# Design review: a 64-residue minibinder against a Prevotellaceae retroviral aspartyl protease

The target is a retroviral aspartyl protease from Prevotellaceae, possibly one domain of the full protein.

Target sequence: MENNAIVFTQILESSRRVVTPIRLINTISRREVLTDALWDTGAEVSAISSDTANHLQLPVSVPHNTVQGVGGKAHGRALLAIAMPGNCGQATIVEAFESDQLPQDVEFVIGMDIIAQGDLSLSVSNGCMKLRFAFGPGFIHFDI

Starting binder: MTQREEDLEYAKMFEAATGANIAYQEKRKAAAGGGRVYNRIAHFLVLLRAHREYFRQPREELEQ

Computed backbone of the complex, before any changes:
Amino acid sequence: MENNAIVFTQILESSRRVVTPIRLINTISRREVLTDALWDTGAEVSAISSDTANHLQLPVSVPHNTVQGVGGKAHGRALLAIAMPGNCGQATIVEAFESDQLPQDVEFVIGMDIIAQGDLSLSVSNGCMKLRFAFGPGFIHFDI
Amino acid sequence: MTQREEDLEYAKMFEAATGANIAYQEKRKAAAGGGRVYNRIAHFLVLLRAHREYFRQPREELEQ
């Protein structure tokens, strides 16, 4: 049996939103948090809440150049590792924009910048939703 | 294992992961050709390269 792709699956209660647990990891400090992520095909980019980015101490923009860039803090972008708890716990590196305007009760938005690099399917039957995401080859996975 | 040895192993892992990621994103950028997708990938590459360099520095220090 060849296992060439990492596949995340989740059975969800019927809902208007597709929300799954996610681990968010600062790869430099190794701080992490377990929270909820919204899957949003209408978002062009993925986002992390400002509060969560601050809690993780994520360097925004370029991690080791932040102090030496324009002489202060940078805004907008962070690089982090994410992992989907469940049947596959491996982490992968992604980019996310920092935002104070995420939807209610989620701290991360998985947008098309992530989704389009894999294969997402969502099916609804019997009062449940089944989410399946197969990570494409651009995702480099590691145990953390 | 010492803290330095653990930090070296960790740095080696993330340098390799960011390197592989850079290679793939360069292909994606070439395929996009231009426009907003190209520019977004180019910005991601800046972050990836900086991240890779950050993990090279601890490894080089430990190997001294």
């Amino acid at each position: 049996m060849e296992n060439n792709a990492i596949v995340f699956t989740q059975i969800l209660e019927s809902s208007r939103r597709v929300v799954t647990p996610i681990r968010l990891i600062n790869t430099i400090s190794r701080r992490e948090v377990l929270t909820d992520a919204l899957w949003d095909t209408g978002a062009e980019v993925s986002a992390i809440s400002s509060d969560t980015a601050n809690h993780l101490q994520l360097p925004v923009s370029v991690p080791h150049n932040t102090v030496q860039g324009v002489g202060g803090k940078a805004h907008g972008r962070a690089l982090l590792a994410i992992a989907m708890p469940g049947n596959c716990g491996q982490a992968t590196i992604v980019e996310a924009f920092e935002s104070d305007q995420l939807p209610q009760d989620v701290e991360f938005v998985i947008g098309m910048d992530i989704i389009a690099q894999g294969d997402l399917s969502l099916s609804v039957s019997n009062g449940c939703m089944k989410l399946r995401f197969a990570f494409g080859p651009g995702f480099i996975h590691f145990d953390i | 294992m010492t803290q330095r040895e653990e930090d070296l192993e960790y740095a080696k892992m993330f340098e390799a992961a960011t390197g592989a990621n850079i290679a793939y994103q360069e292909k994606r950028k070439a395929a996009a050709g231009g426009g907003r997708v190209y520019n977004r990938i180019a910005h991601f590459l800046v972050l990836l390269r900086a991240h890779r360099e950050y993990f090279r520095q601890p490894r080089e220090e430990l190997e001294q």

Every structure and every binding outcome below is computed, not measured, so read each effect as a prediction.

## 1. R28N

The mutation R28N, on helix 1 of the binder, is disfavored by the calculation. In the parent, R28 lies against target Q117. N28 makes no lasting contact with the target, and the neighboring binder residue Q25 also loses its hydrogen bond to Q117. Some contacts appear elsewhere, including one from binder N21 to target T92, but they do not make up the difference. A likely reason is length: asparagine is much shorter than arginine and may not reach Q117. The starting design remains the parent.

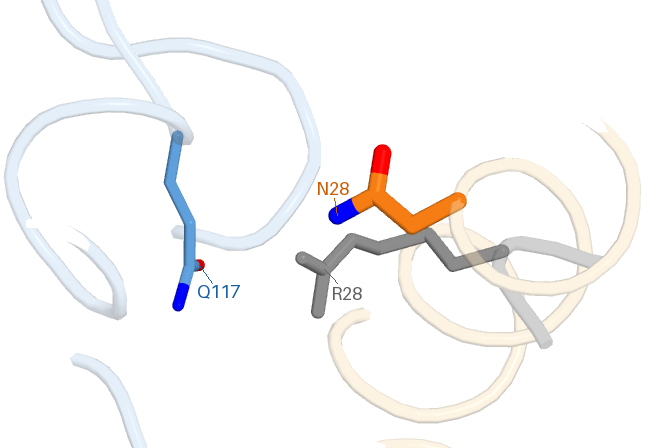
Close-up of R28N beside target Q117, with the old side chain in gray, the new one in orange and the target in blue. In every panel, a dashed line is a polar contact in that particular model; the description keeps to bonds found in a majority of the models.

## 2. F14Y with H43Y

This mutant carries F14Y on helix 1 and H43Y on helix 2, and its predicted binding is greatly reduced. In the parent, F14 sits against target T27, F142 and I144, while H43 hydrogen-bonds to target R77. Y14 keeps T27 and F142, gains I93 and loses I144. Y43 still touches R77 but now hydrogen-bonds to target S61 instead. One plausible cost is the hydroxyl that F14Y brings to a largely greasy pocket; the lost H43 bond to R77 is another. The two mutations are not separated, so neither can be blamed alone. The parent is unchanged.

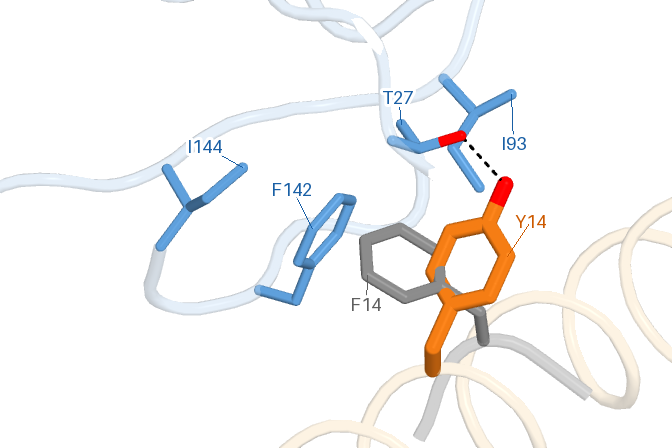
Close-up of F14Y near target T27, I93, F142 and I144.

## 3. Y10E

Y10E, on helix 1, is predicted to be severely damaging. In the parent, the Y10 side chain hydrogen-bonds to the backbone of target T27 and rests against T27 and R30. With E10 the model no longer places the binder reliably, so there are no new contacts to interpret. Glutamate might seem a good match for the positive charge of R30, but it lacks tyrosine's broad aromatic ring, and that loss probably matters more here. The parent stays as it was.

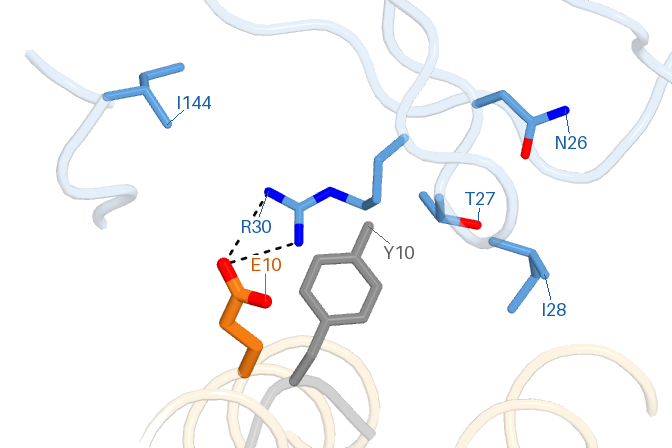
Close-up of Y10E near target N26, T27, I28, R30 and I144.

## 4. A17E with R40S

A17E on helix 1 is combined with R40S on helix 2, and the calculation strongly disfavors the pair. A17 is a small residue resting on target F142. R40 makes only light contact with target E44, V45 and E95. The mutant has no dependable placement on the target, so its contacts cannot be compared. Putting a larger, charged side chain against the aromatic F142 is a reasonable suspect, but R40S also removes a positive charge near two target glutamates. The pair leaves the cause open, and the parent is kept.

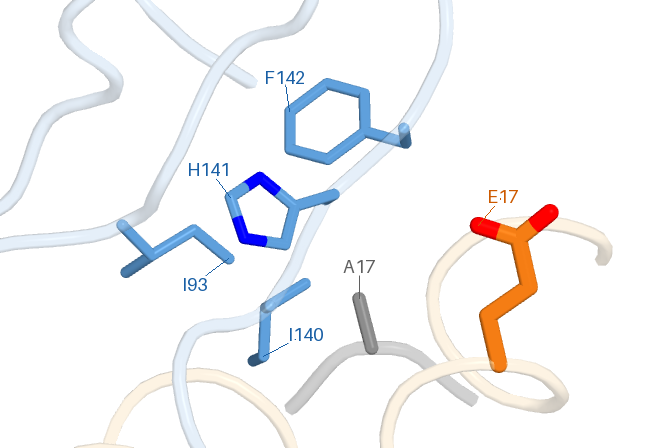
Close-up of A17E near target I93, I140, H141 and F142.

## 5. Y24F with F44Y

Y24F removes a hydroxyl from helix 1 and F44Y adds one to helix 2; together they greatly reduce predicted binding. In the parent, Y24 lies on target P137 and G138, and F44 sits against L79, V94 and E95. The model gives no trustworthy position for the mutant. The added hydroxyl at F44, which faces the nonpolar L79 and V94, may be the costlier change, but this mutant cannot show which mutation matters. The parent does not change.

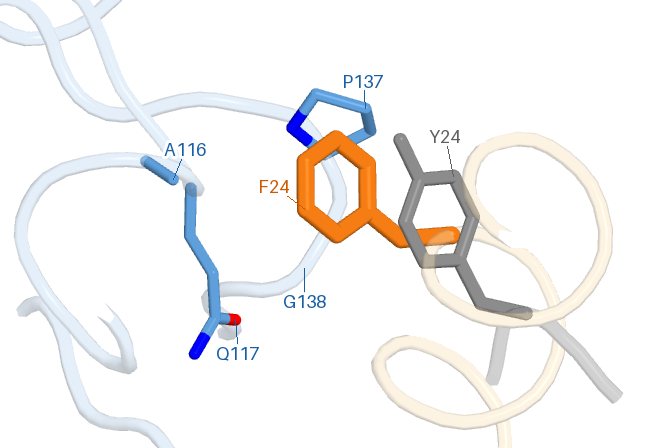
Close-up of Y24F near target A116, Q117, P137 and G138.

## 6. M13R with E60I

M13R on helix 1 and E60I on helix 2 are introduced together, and the mutant is strongly favored by the calculation. M13 rests on target F142 in the parent. R13 instead hydrogen-bonds to the backbone of target D143 and lies against that residue. It also sits near target R30, a like charge that should count against it. The negative charge of D143 probably helps offset this. Residue 60 touches nothing on the target before or after, so its contribution is unclear, and the gain belongs to the pair. Elsewhere, Y10 reaches target I144 and F44 reaches I93, while H51 loses its hydrogen bond to T27. This mutant becomes the parent.

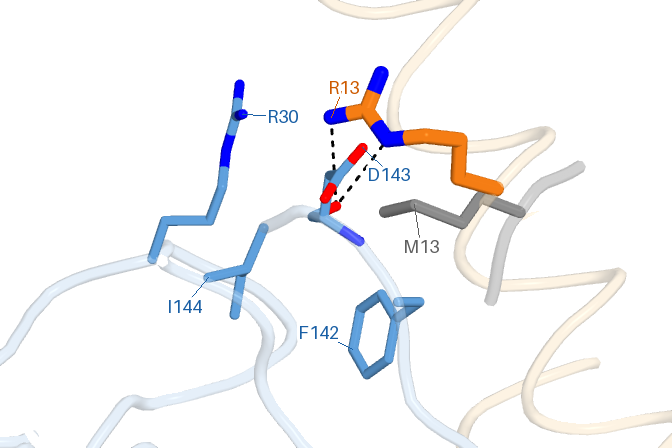
Close-up of M13R near target R30, F142, D143 and I144.

## 7. A17R

Here A17 changes alone, to arginine, and predicted binding falls sharply. The parent's A17 rests on target F142; the mutant has no reliable placement from which to read contacts for R17. Arginine is both long and charged, so it is probably too large and too polar for this close, greasy contact. Because nothing else changes, the loss can be assigned to position 17 itself. The parent from the previous trial is retained.

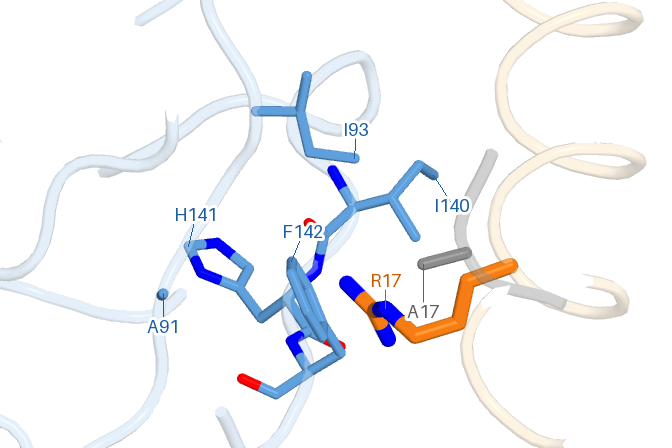
Close-up of A17R, laid onto the earlier design's pose, near target I93, I140, H141 and F142.

## 8. R28Y

R28Y leaves predicted binding essentially unchanged. Both R28 in the parent and Y28 in the mutant lie against target Q117. Tyrosine has no positive charge but is still a large side chain, which suggests that covering Q117 matters more here than charge does. That also fits the loss seen with the shorter N28, although that mutant was built on an earlier parent. With no gain, the parent stays.

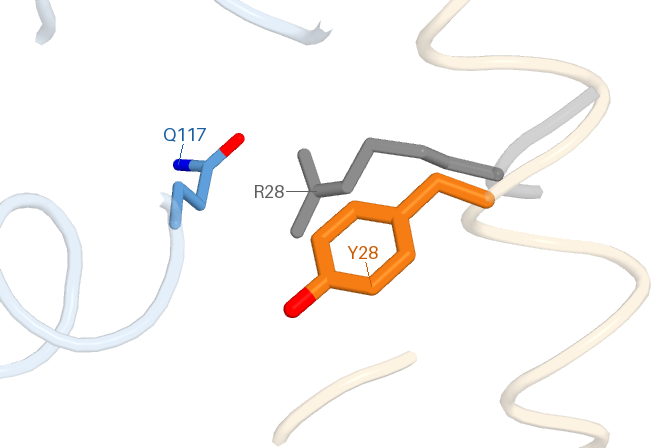
Close-up of R28Y beside target Q117.

## 9. F14V with Y24M

This mutant trades two aromatic residues on helix 1 for smaller or more flexible ones, F14V and Y24M, and its predicted binding is improved. F14 touches target T27, I93 and F142; V14 keeps only F142. Y24 lies on P137 and G138; M24 keeps G138. Direct contact therefore shrinks at both sites, and the D7 salt bridge to target R30 disappears as well. On helix 2, however, H51 regains its hydrogen bond to T27 and F55 now touches T27. Perhaps the slimmer V14 lets the helices settle better, but the contacts do not prove it, and the two mutations share the credit. This mutant is the new parent.

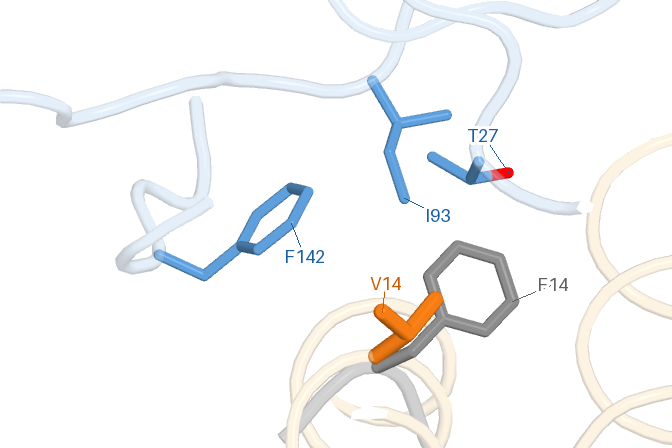
Close-up of F14V near target T27, I93 and F142.

## 10. D7W

D7W, near the start of helix 1, is predicted to be tolerated, with no real gain or loss. In the current parent, D7 no longer holds a steady contact with the target, so the mutation gives up little. W7 only grazes target R30. A large aromatic ring adds nothing by size alone if it finds no surface to cover, which is the likely reading here. The parent is unchanged.

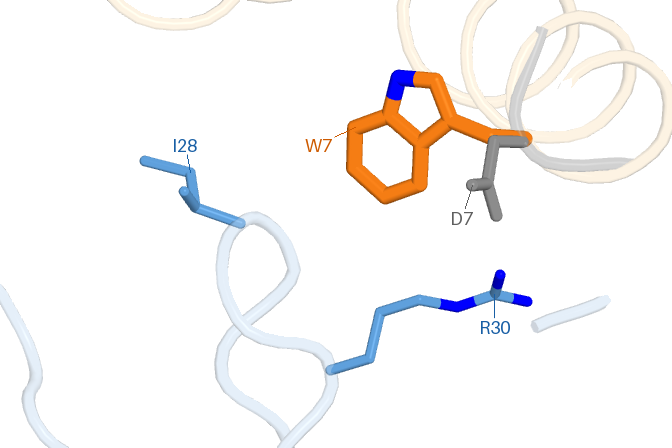
Close-up of D7W near target I28 and R30.

## 11. R28T with L48Y

R28T on helix 1 and L48Y on helix 2 make a mutant that is predicted to be severely damaging. In the parent, R28 covers target Q117 and L48 sits against target L79. The model finds no settled arrangement for the mutant, so neither new side chain can be assessed in place. Threonine is short for reaching Q117, and tyrosine is bulkier and more polar than the leucine it replaces beside L79. Either could contribute, and the test does not separate them. The parent remains.

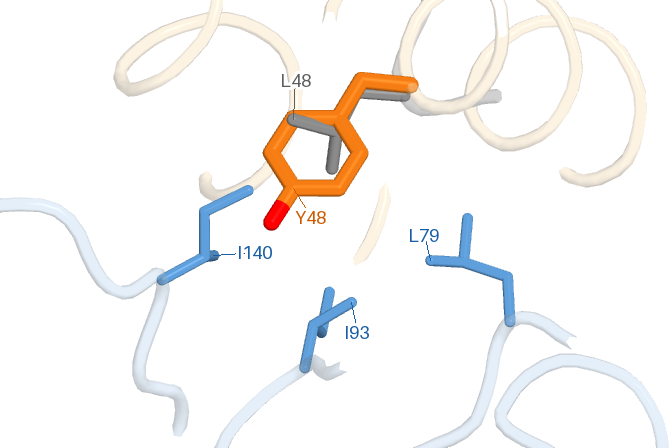
Close-up of L48Y near target L79, I93 and I140.

## 12. M24Q

Predicted binding is unchanged by M24Q. M24 rests on target G138; Q24 does the same and also touches I140. The extra contact brings no visible benefit. Glutamine is close to methionine in length but more polar, so this spot seems not to depend on a greasy side chain. The parent is kept.

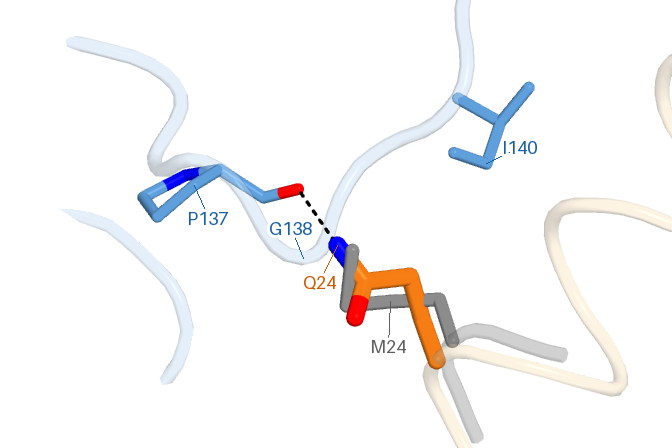
Close-up of M24Q near target P137, G138 and I140.

## 13. A17D with F55H

A17D on helix 1 is paired with F55H on helix 2, and the calculation strongly disfavors the result. A17 rests on target F142, while F55 lies against T27 and I28. The mutant's position on the target is too uncertain to yield contacts. A charged D17 beside F142 probably hurts, in line with the loss from A17R alone. Histidine is also smaller and more polar than phenylalanine, so F55H may add to the damage. The parent does not change.

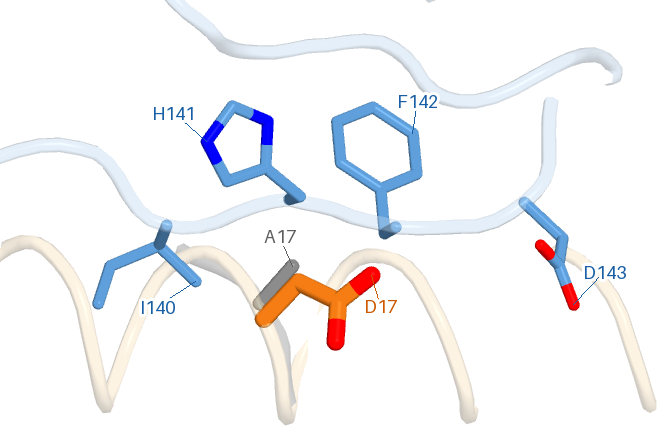
Close-up of A17D, laid onto the earlier design's pose, near target I140, H141, F142 and D143.

## 14. E6Y with A20M

E6Y and A20M both fall on helix 1, and together they cause a large drop in predicted binding. E6 has no steady contact with the target, whereas A20 sits directly on target I140. No dependable pose emerges for the mutant. The longer methionine may crowd the space that alanine fills against I140, which makes A20M the likelier problem, but E6Y cannot be cleared from this mutant alone. The parent stays in place.

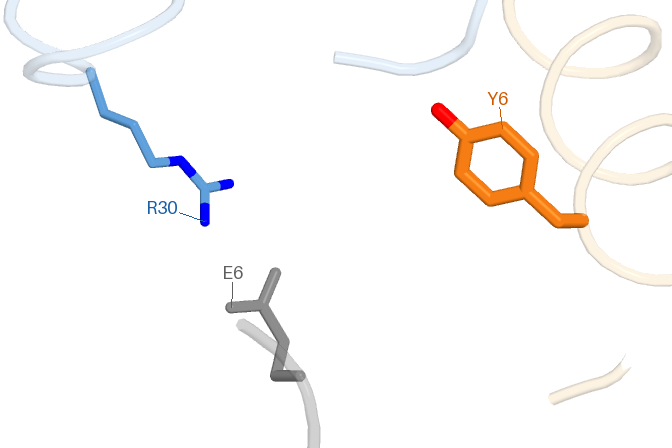
Close-up of E6Y, laid onto the earlier design's pose, near target R30.

## 15. E6L

E6L, tested alone, is predicted to be tolerated, with binding about equal to the parent's. Neither E6 nor L6 holds a steady contact with the target, which probably explains the small effect. H51, on the other helix, gains a contact with target T27, but without a measurable benefit in the prediction. Losing the charge at position 6 is evidently not costly, though this says little about a bulky tyrosine there. The parent is retained.

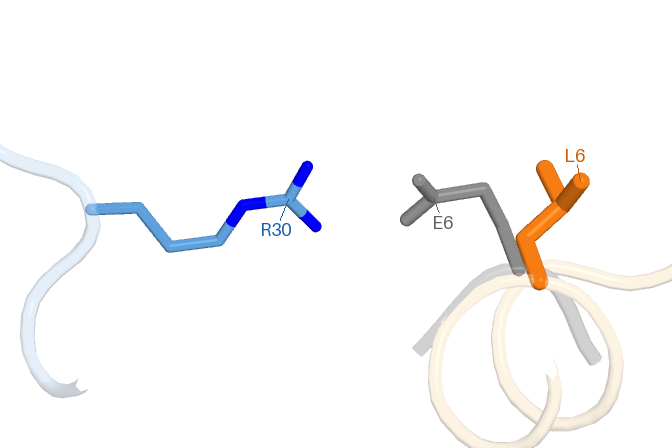
Close-up of E6L near target R30.

## 16. P58R

P58R, toward the end of helix 2, is predicted to be advantageous. Neither P58 nor R58 touches the target. H51 gains a contact with target T27, but the same gain came with E6L and brought no improvement, so the contacts do not explain this result. Proline fits poorly within helices, so arginine may simply support helix 2 better. This mutant becomes the parent.

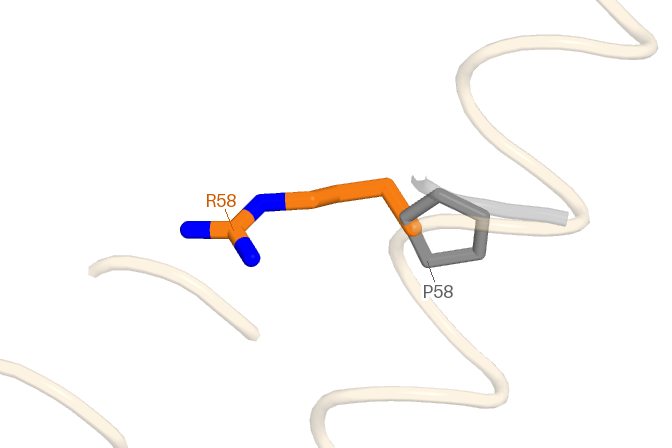
Close-up of P58R, with no target residue near enough to be drawn.

## 17. M24F

M24F gives predicted binding on a par with the parent. M24 lies on target G138, and F24 covers both P137 and G138. Y10 also touches I144, and R13 touches D143. These added contacts do not translate into a predicted gain, perhaps because this edge of the interface contributes little. The parent is kept.

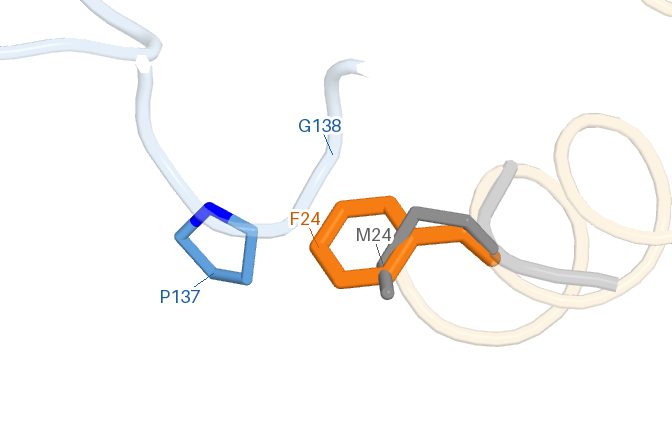
Close-up of M24F near target P137 and G138.

## The final design

The best design is the P58R mutant, which carries M13R, F14V, Y24M, P58R and E60I relative to the start. Its predicted binding is far better than that of the starting design, and its modeled interface is well defined.

Final binder: MTQREEDLEYAKRVEAATGANIAMQEKRKAAAGGGRVYNRIAHFLVLLRAHREYFRQRRIELEQ

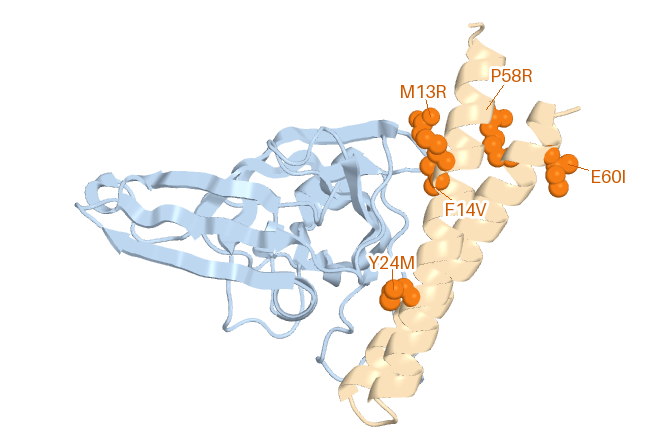
The whole final complex, with the target in pale blue, the binder in pale orange and the side chains that differ from the start as orange spheres.

## What this target wants from a binder

The predictions favor two helices with different jobs. On helix 1, position 17 should stay small and uncharged against target F142: arginine alone is badly damaging, and both acidic mutants fail too, though each carries a second mutation. Alanine at 20 suits I140, and the one larger residue tried there fails in a pair. Y10 is worth keeping for T27 and R30. Position 28 wants a side chain large enough to cover Q117, whether arginine or tyrosine. Position 24 is forgiving: methionine, glutamine and phenylalanine perform alike in the later designs. R13 near D143 and V14 against F142 belong to improved designs, but each arrived with a partner.

On helix 2, the predictions favor keeping F44, L47 and L48 greasy against L79, and F55 aromatic against T27 and I28. Added polarity at 44, 48 or 55 appears only in failed pairs, so that advice is tentative. R36 and R40 both form salt bridges with target E44 in the final model, and H43 bonds to R77 and E95. R36, L47, H51 and Y54 were never varied, so their importance is inferred from contacts alone.

Above all, avoid charge or bulk where small residues meet F142 and I140, and do not count contacts as gains in themselves: several mutants add them without improving predicted binding, while P58R improves it without touching the target.